# Side-chain replacements in a minibinder against a DUF2384 domain-containing protein

## The covered surface

The binder covered a surface of helices and loops on the DUF2384 domain-containing protein from Sanguibacter suaedae, where small and hydrophobic side chains lay among charged ones. The starting design was an 81-residue minibinder with two helices joined by an acidic loop. All structures and binding effects described here were computed, and none has been tested by experiment.

Target sequence: MSISAIVEAHGNTTRMNDHEVARRLVNHLGATAVAALAGSKDAKAPFRWMKETTPSAGASERMRVAHRVWQVLADGENEHTARAWFVGANPLLGEQSPVLALREGRCTEVLQAATAFLDGSWGA

Starting binder: ELEEEIEKYMKYVRRARKLMKELEELDEKAAENADDDDDDDDDDEFIEAGLKLQDAHRKAMRSYRKIVRLLQEEAEEEEEQ

The predicted pose of the binder on its target:
């Protein structure tokens, strides 16, 4: 096992930082939804996060959770269904949308809801 | 009864679709103003529309679940007969 391979794996993980996460989310969900789920009052904040501005730790956590959920949903569903899932009422979230639940910091619940959606266990 | 619930479901689905389009329009507005340095509080519009969409979707899902239950009850009755 070479030290070079370990450093390379660590460096690749570092490349998926806050700026890249924000860019991907804005492309998938739109800036307004990203601002809302991250807890920002400024719909233009995600455009700054994409470039040079570092989001707060809480905003970063919410965006990373949203990105993980998006990747899981996009593999199993089409992009339109995945986007609609983020803004629609979710029974596992007390009829709150995942975007608004993330805004409130309910990250673990949103991950669990996404897993249940792909398994079909909440579909009735 | 079943037909009435289907009409409710379709009403709420149509409302949800209109609200989804409204959210898309808000994203377009934000993208057009991305270079502006003003600090407009645009998330209020998204939050309001999002809450209305959440409500419409909730009502659609409640109607959908009732439709499924009614169809399941009909299937069980036919099996017994």
């Amino acid at each position: 096992m070479s030290i070079s391979a370990i450093v390379e794996a660590h460096g690749n993980t570092t490349r998926m930082n806050d700026h890249e996460v924000a860019r991907r989310l804005v492309n998938h969900l739109g800036a307004t939804a990203v601002a809302a789920l991250a807890g920002s009052k400024d719909a233009k904040a995600p455009f700054r996060w994409m470039k040079e501005t570092t989001p707060s730790a809480g905003a970063s956590e919410r965006m990373r959770v949203a990105h993980r959920v998006w990747q899981v949903l996009a593999d199993g569903e089409n992009e339109h269904t995945a986007r609609a899932w983020f803004v629609g009422a979710n029974p596992l979230l007390g009829e709150q949308s995942p975007v608004l639940a993330l805004r409130e910091g309910r990250c673990t619940e949103v991950l669990q809801a996404a897993t249940a959606f792909l398994d079909g266990s909440w579909g009735a | 009864e079943l037909e009435e619930e289907i009409e409710k479901y379709m009403k709420y689905v149509r409302r949800a679709r209109k609200l989804m389009k409204e959210l898309e329009e808000l994203d377009e507005k934000a993208a057009e103003n991305a270079d502006d340095d003003d600090d407009d509080d645009d998330d209020d519009e998204f939050i309001e529309a999002g809450l209305k969409l959440q409500d419409a979707h909730r009502k659609a899902m409640r109607s959908y679940r009732k439709i499924v239950r009614l169809l399941q009850e009909e299937a069980e009755e036919e099996e017994e007969q």

Each step made one or more replacements in the incumbent, the best design up to that point, and the variant was compared with it.

## The binder's second helix

In the first step, the model indicated that R58N likely diminished binding. Binder Arg58, in the second helix, had rested against target Glu95. With the shorter, neutral asparagine, the complex could not be placed reliably, so no new contacts could be read and the cause remained open. The starting design stayed the incumbent.

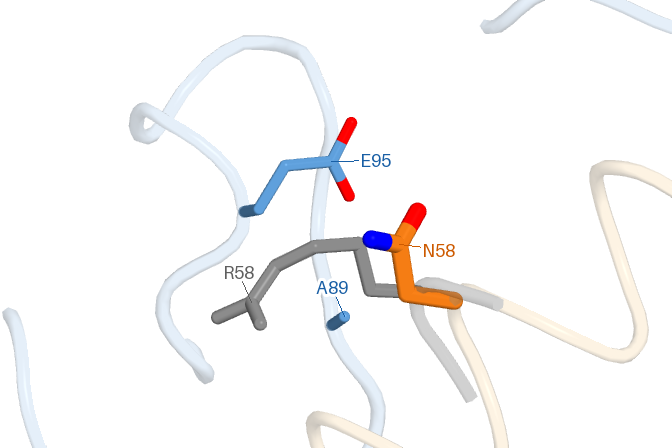
R58N near target Ala89 and Glu95, with the old side chain in gray, the new one in orange and target residues in blue. Here and below, any dashes link polar atoms that lie close in one sampled model; the text counts only contacts that most of the models share.

The predicted grip of the N33D+L53Q variant loosened. Binder Asn33, in the loop, had only grazed target Lys44, while binder Leu53 had made hydrophobic contact with target Val87. No dependable pose emerged. A polar glutamine would plausibly suit a valine neighbour poorly, but neither replacement was tested alone, and both were dropped.

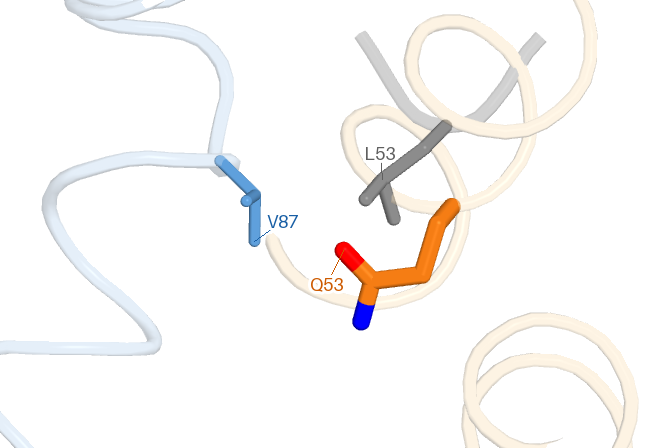
L53Q beside target Val87.

Swapping in D43M+Y64T gave a binder predicted to be stronger. Binder Asp43 had touched target Lys41 and formed a salt bridge with target Arg103. Methionine instead lay against target Ala35, Ala36, Ala43 and Arg103, suggesting that this alanine-lined patch rewarded a flexible, nonpolar chain more than a charge. Binder position 64 made no lasting contact with either side chain, although an indirect contribution could not be excluded. Elsewhere, binder Gln54 shifted from target Glu95 toward Ser97, and binder Asp27 lost a hydrogen bond to target Thr32. The pair was carried forward.

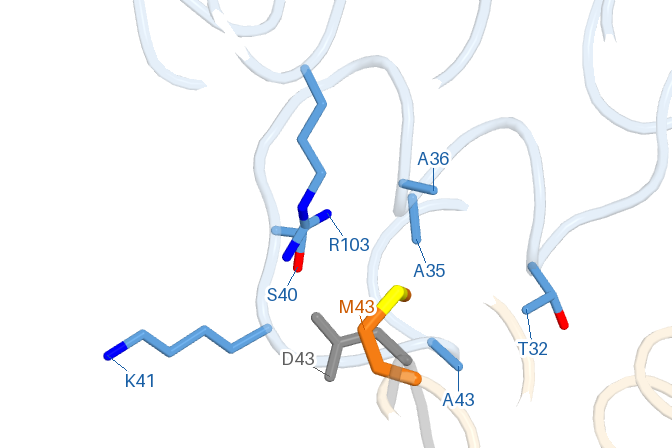
D43M among target Thr32, Ala35, Ala36, Ser40, Lys41, Ala43 and Arg103.

## The first helix, the loop and the edge near target Glu95

In silico, L23M+A34L left affinity about the same. Methionine at binder position 23, in the first helix, met target Val87 just as leucine had. In the loop, binder Ala34 had brushed target Lys44, and its leucine replacement reached target Phe47. That hydrophobic contact brought no evident net benefit, and the incumbent was retained.

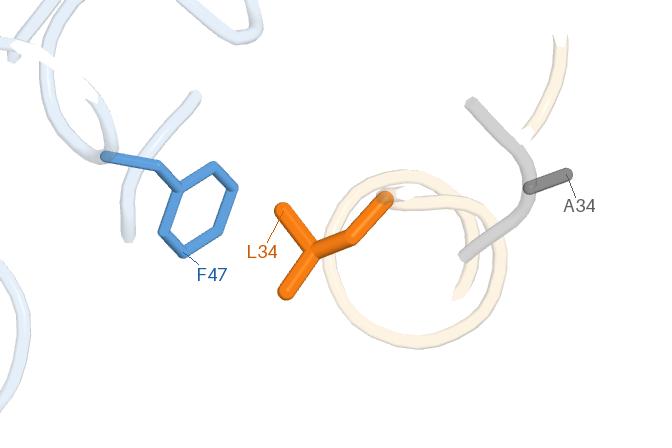
A34L beside target Phe47, with the old binder superimposed on the new pose.

When R58H was applied, predicted binding went up. Binder Arg58 had formed a salt bridge with target Glu95 in the incumbent. Histidine still leaned on that glutamate but gave up the bridge, and binder Gln54 lost its newly acquired contacts with target Ser97. These losses did not explain the gain, but they suggested that a positive charge was dispensable at position 58. The variant became the incumbent.

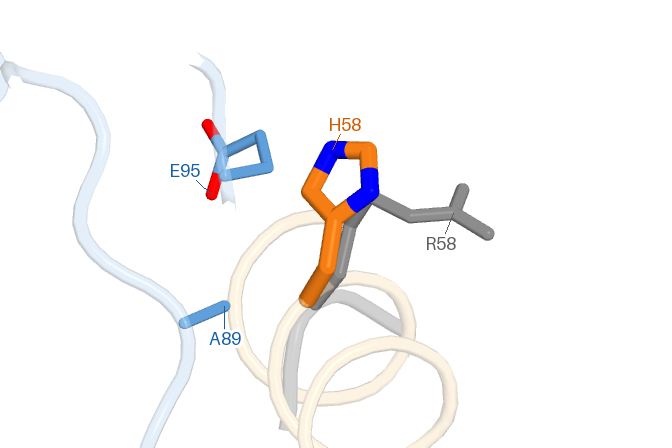
R58H near target Ala89 and Glu95.

According to the model, A30V likely enhanced binding. Binder Ala30, in the first helix, had come only loosely within reach of target Thr32, Ala43, Lys44 and Phe47. Valine settled against target Ala43, while binder Leu26 gained contact with target Thr32 and binder Met43 with target Arg103. The small branched side chain probably filled space that alanine had left open. The replacement was kept.

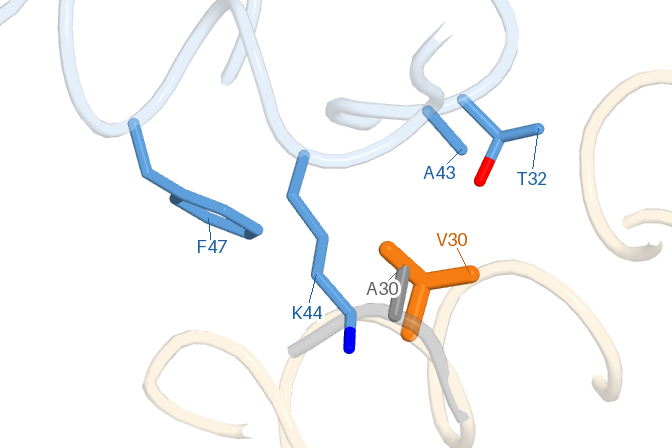
A30V among target Thr32, Ala43, Lys44 and Phe47.

The modelled grip of the M61H variant slackened. Binder Met61, farther along the second helix, had no persistent target partner at this stage, and histidine merely skimmed target Ala89 and Glu95. Binder Gln54 regained a hydrogen bond to target Ser97, so the contacts offered little explanation for the decline. Methionine stayed.

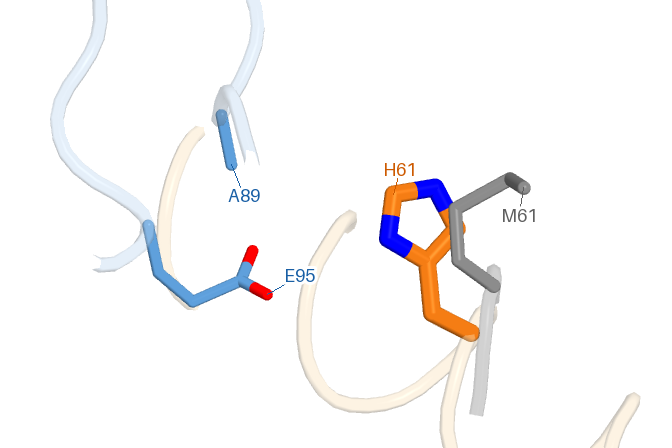
M61H near target Ala89 and Glu95.

With D36E+D38Y swapped in, the variant was expected to bind much like the incumbent. Binder loop position 36 hydrogen-bonded to target Lys44 through its backbone with either acid, as suits an interaction that needs no particular side chain. Binder Asp38 had grazed the same lysine, whereas tyrosine lay against target Asp42. Binder Asp37 also gained a backbone hydrogen bond to target Lys44. The loop appeared tolerant of these changes, but neither was adopted.

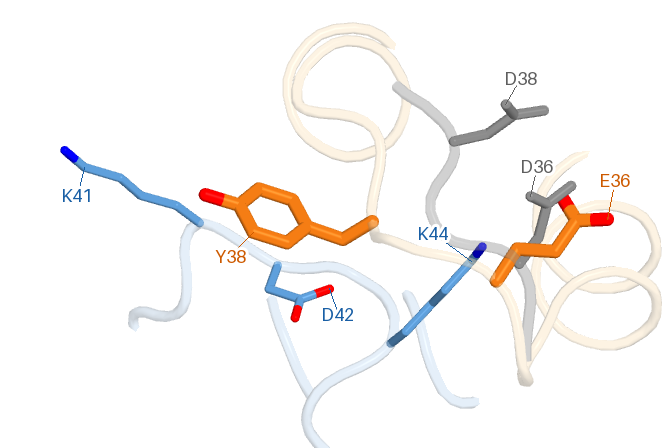
D38Y and D36E near target Lys41, Asp42 and Lys44, with the old binder superimposed on the new pose.

## The helical faces of the binder

In silico, M43L+F46M lowered affinity sharply. Leucine at binder position 43 kept methionine's contacts with target Ala35, Ala36, Lys41 and Ala43 but did not reach Arg103. Methionine at binder position 46 kept phenylalanine's contacts with target Thr32, Ala33 and Ala36 but missed Val99. Binder Asp27 also changed partners, gaining a salt bridge with target Arg83. The original side chains seemed to span this nonpolar patch more fully, though the loss could not be apportioned between the replacements. Both were discarded.

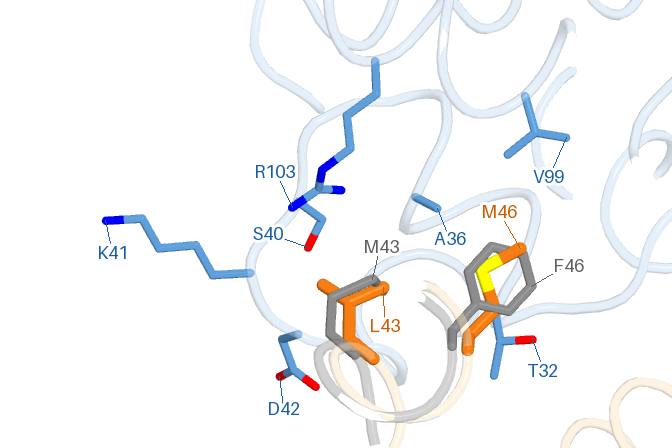
M43L and F46M among target Thr32, Ala36, Ser40, Lys41, Asp42, Val99 and Arg103.

Once D39G+H58A was applied, computed binding rose. Binder Asp39, at the start of the second helix, had no stable partner, whereas glycine formed a backbone-to-backbone hydrogen bond with target Ala43, perhaps by allowing a closer approach. Alanine at binder position 58 touched target Glu95, as histidine had. Nearby, binder Met61 came to rest on target Ala89 and Pro91, and binder Arg62 formed a salt bridge with target Glu95. Both replacements removed bulk and may have let neighbouring groups engage, but neither could be credited alone. The pair entered the incumbent.

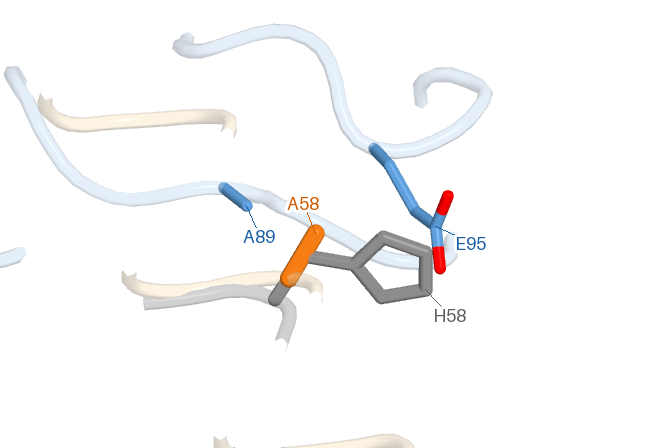
H58A near target Ala89 and Glu95.

The model suggested that M20I+M61H likely weakened binding. Binder Met20, in the first helix, had reached target Ala84, and the shorter, branched isoleucine did not. Histidine at binder position 61 lost methionine's contacts with target Ala89 and Pro91, and the bridge between binder Arg62 and target Glu95 disappeared. Either replacement could have contributed, and neither was kept.

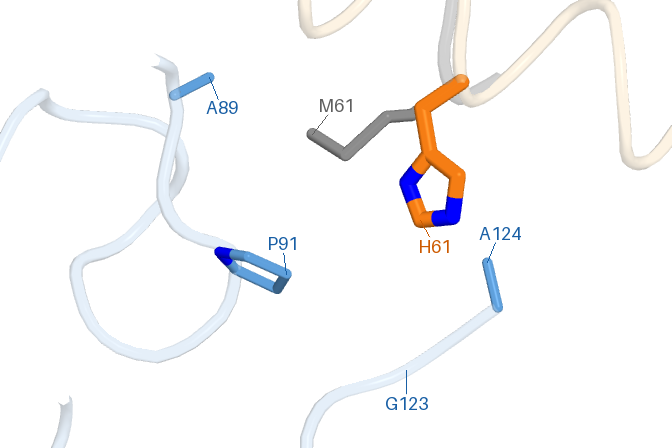
M61H with target Ala89, Pro91, Gly123 and Ala124.

With M61H alone, the predicted grip also loosened. The same contacts with target Ala89 and Pro91 vanished, along with the salt bridge from binder Arg62. Histidine was therefore sufficient to cause a decline, leaving the effect of M20I unresolved. A rigid, polar ring probably suited this site less well than a flexible, nonpolar chain, consistent with its earlier result before methionine had settled there. The incumbent stood.

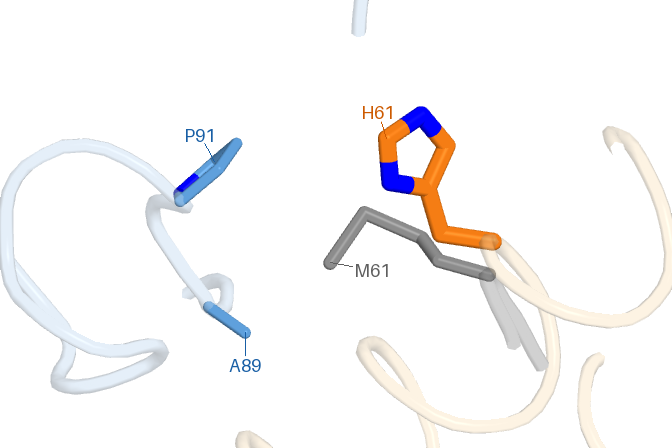
M61H beside target Ala89 and Pro91.

Swapping in R17E+Q54L produced a weaker binder in the model. Binder position 17, in the first helix, made no sustained contact with either charge. Binder Gln54 had lain against target Ala89 and Gln96 and hydrogen-bonded to the backbone of Ser97. Leucine touched these residues but could not form that bond. Binder Ile47, Leu51 and His57 also lost side-chain contact with target Arg103, Leu100 and Ala89, respectively. The glutamine may have anchored the helix, although the charge reversal could also have mattered. The pair was set aside.

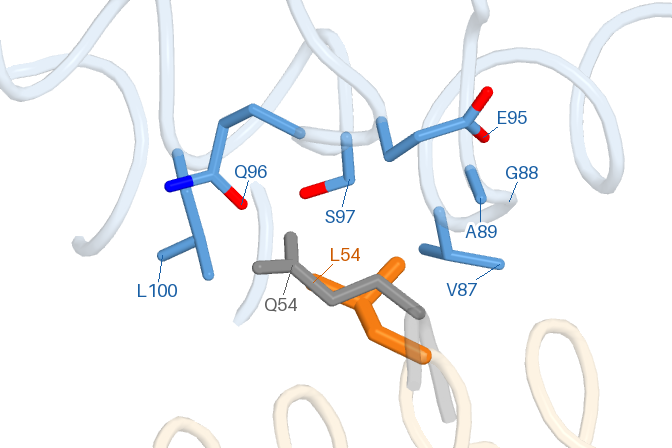
Q54L among target Val87, Gly88, Ala89, Glu95, Gln96, Ser97 and Leu100.

In silico, M43Y+I47F greatly reduced affinity. Tyrosine at binder position 43 spread across much of methionine's site and hydrogen-bonded to target Arg103 and to the backbone of Ala35, Ala36 and Ser40. Phenylalanine at binder position 47 kept isoleucine's contact with target Arg103 and added Ala36 and Leu100. However, binder Leu26, Phe46 and Leu51 parted from target Thr32, Val99 and Leu100, respectively. The rings may have gained their own contacts by displacing well-seated neighbours. Neither was retained.

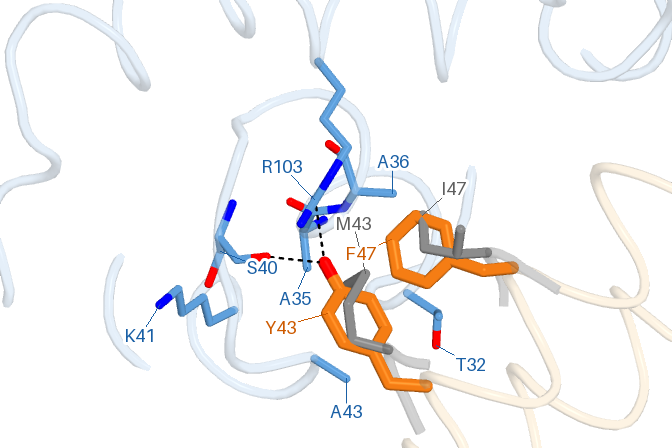
M43Y and I47F among target Thr32, Ala35, Ala36, Ser40, Lys41, Ala43 and Arg103.

## Around target Lys44, Phe47 and Arg103

When A34H was applied, predicted binding stayed roughly flat. Binder Ala34 by then touched target Phe47, and histidine did likewise, while binder Leu26 lost contact with target Thr32. Together with the earlier leucine variant, this suggested a loop position that accepted larger side chains without rewarding them. Alanine remained.

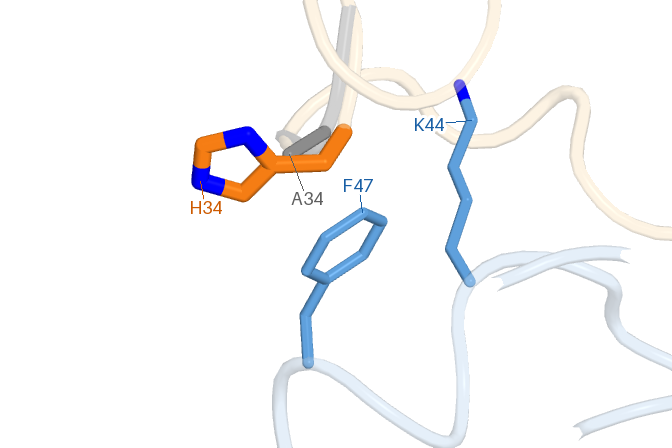
A34H near target Lys44 and Phe47.

By the model's estimate, V30W likely diminished binding. Binder Val30 had nestled against target Ala43, Lys44 and Phe47. Tryptophan exchanged the Phe47 contact for one with target Thr32. Binder Asp27 gained hydrogen bonds to that threonine, but binder Asn33 lost its backbone hydrogen bond to target Lys44, and binder Ile47 left target Arg103. A space underfilled by alanine was apparently too small for tryptophan, and valine was kept.

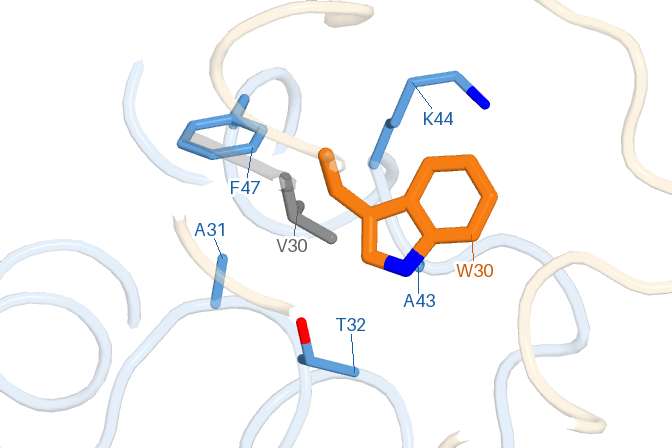
V30W among target Ala31, Thr32, Ala43, Lys44 and Phe47.

The computed grip of the A34H+I47F variant weakened. Histidine at binder position 34 left alanine's partner, target Phe47, for target Lys44, to which it made a backbone hydrogen bond. Phenylalanine at binder position 47 again extended isoleucine's contact with target Arg103 to Ala36 and Leu100. Because A34H alone had been about neutral, I47F was the likelier cause, although the added contacts did not show why. The incumbent was unchanged.

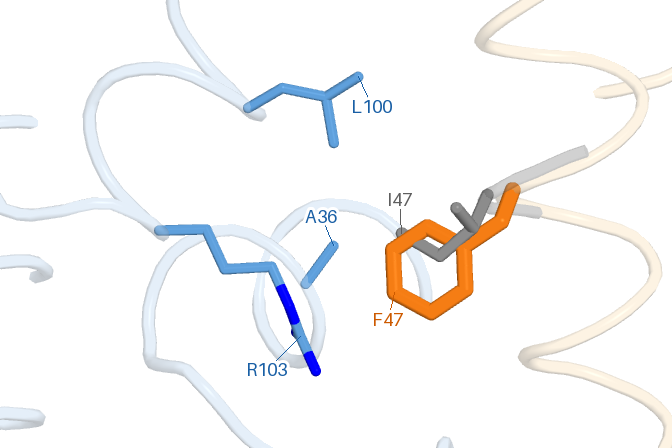
I47F among target Ala36, Leu100 and Arg103.

## The complete interface

The best design overall carried A30V+D39G+D43M+R58A+Y64T. It was predicted to bind far better than the starting design, and its interface was modelled with confidence.

Final binder: ELEEEIEKYMKYVRRARKLMKELEELDEKVAENADDDDGDDDMDEFIEAGLKLQDAHAKAMRSTRKIVRLLQEEAEEEEEQ

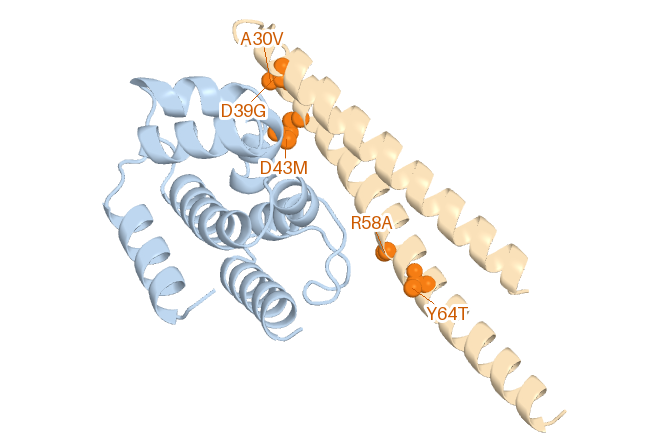
The whole final complex, with the target in pale blue, the binder in pale orange and side chains that differ from the start as orange spheres.

The predictions favored a closely fitted nonpolar core over the target's alanine-rich patch. Binder position 30 did best with a modest branched side chain, and the best design paired a flexible methionine at 43 with an aromatic Phe46 reaching target Val99 and an aliphatic Ile47 against target Arg103. Binder Met20, Leu23, Leu51 and Leu53 extended the hydrophobic face over target Ala84, Val87 and Leu100, while binder Met61 covered target Ala89 and Pro91.

Polar groups appeared useful where they met the target's backbone, as binder Asp27, Gln54 and His57 did. Glycine at binder position 39 and alanine at 58 were favored together, with binder Arg62 supplying the charge opposite target Glu95. Binder loop positions 34, 36 and 38 tolerated the changes tried.

The predictions argued against tryptophan at binder position 30, asparagine at 58, histidine at 61 and probably phenylalanine at 47. The largest modelled losses came from replacing Met43 together with Phe46 or Ile47. Overall, the models favored side chains that filled the available space while leaving their neighbours seated, and extra bulk or additional hydrogen bonds did not by themselves improve predicted binding.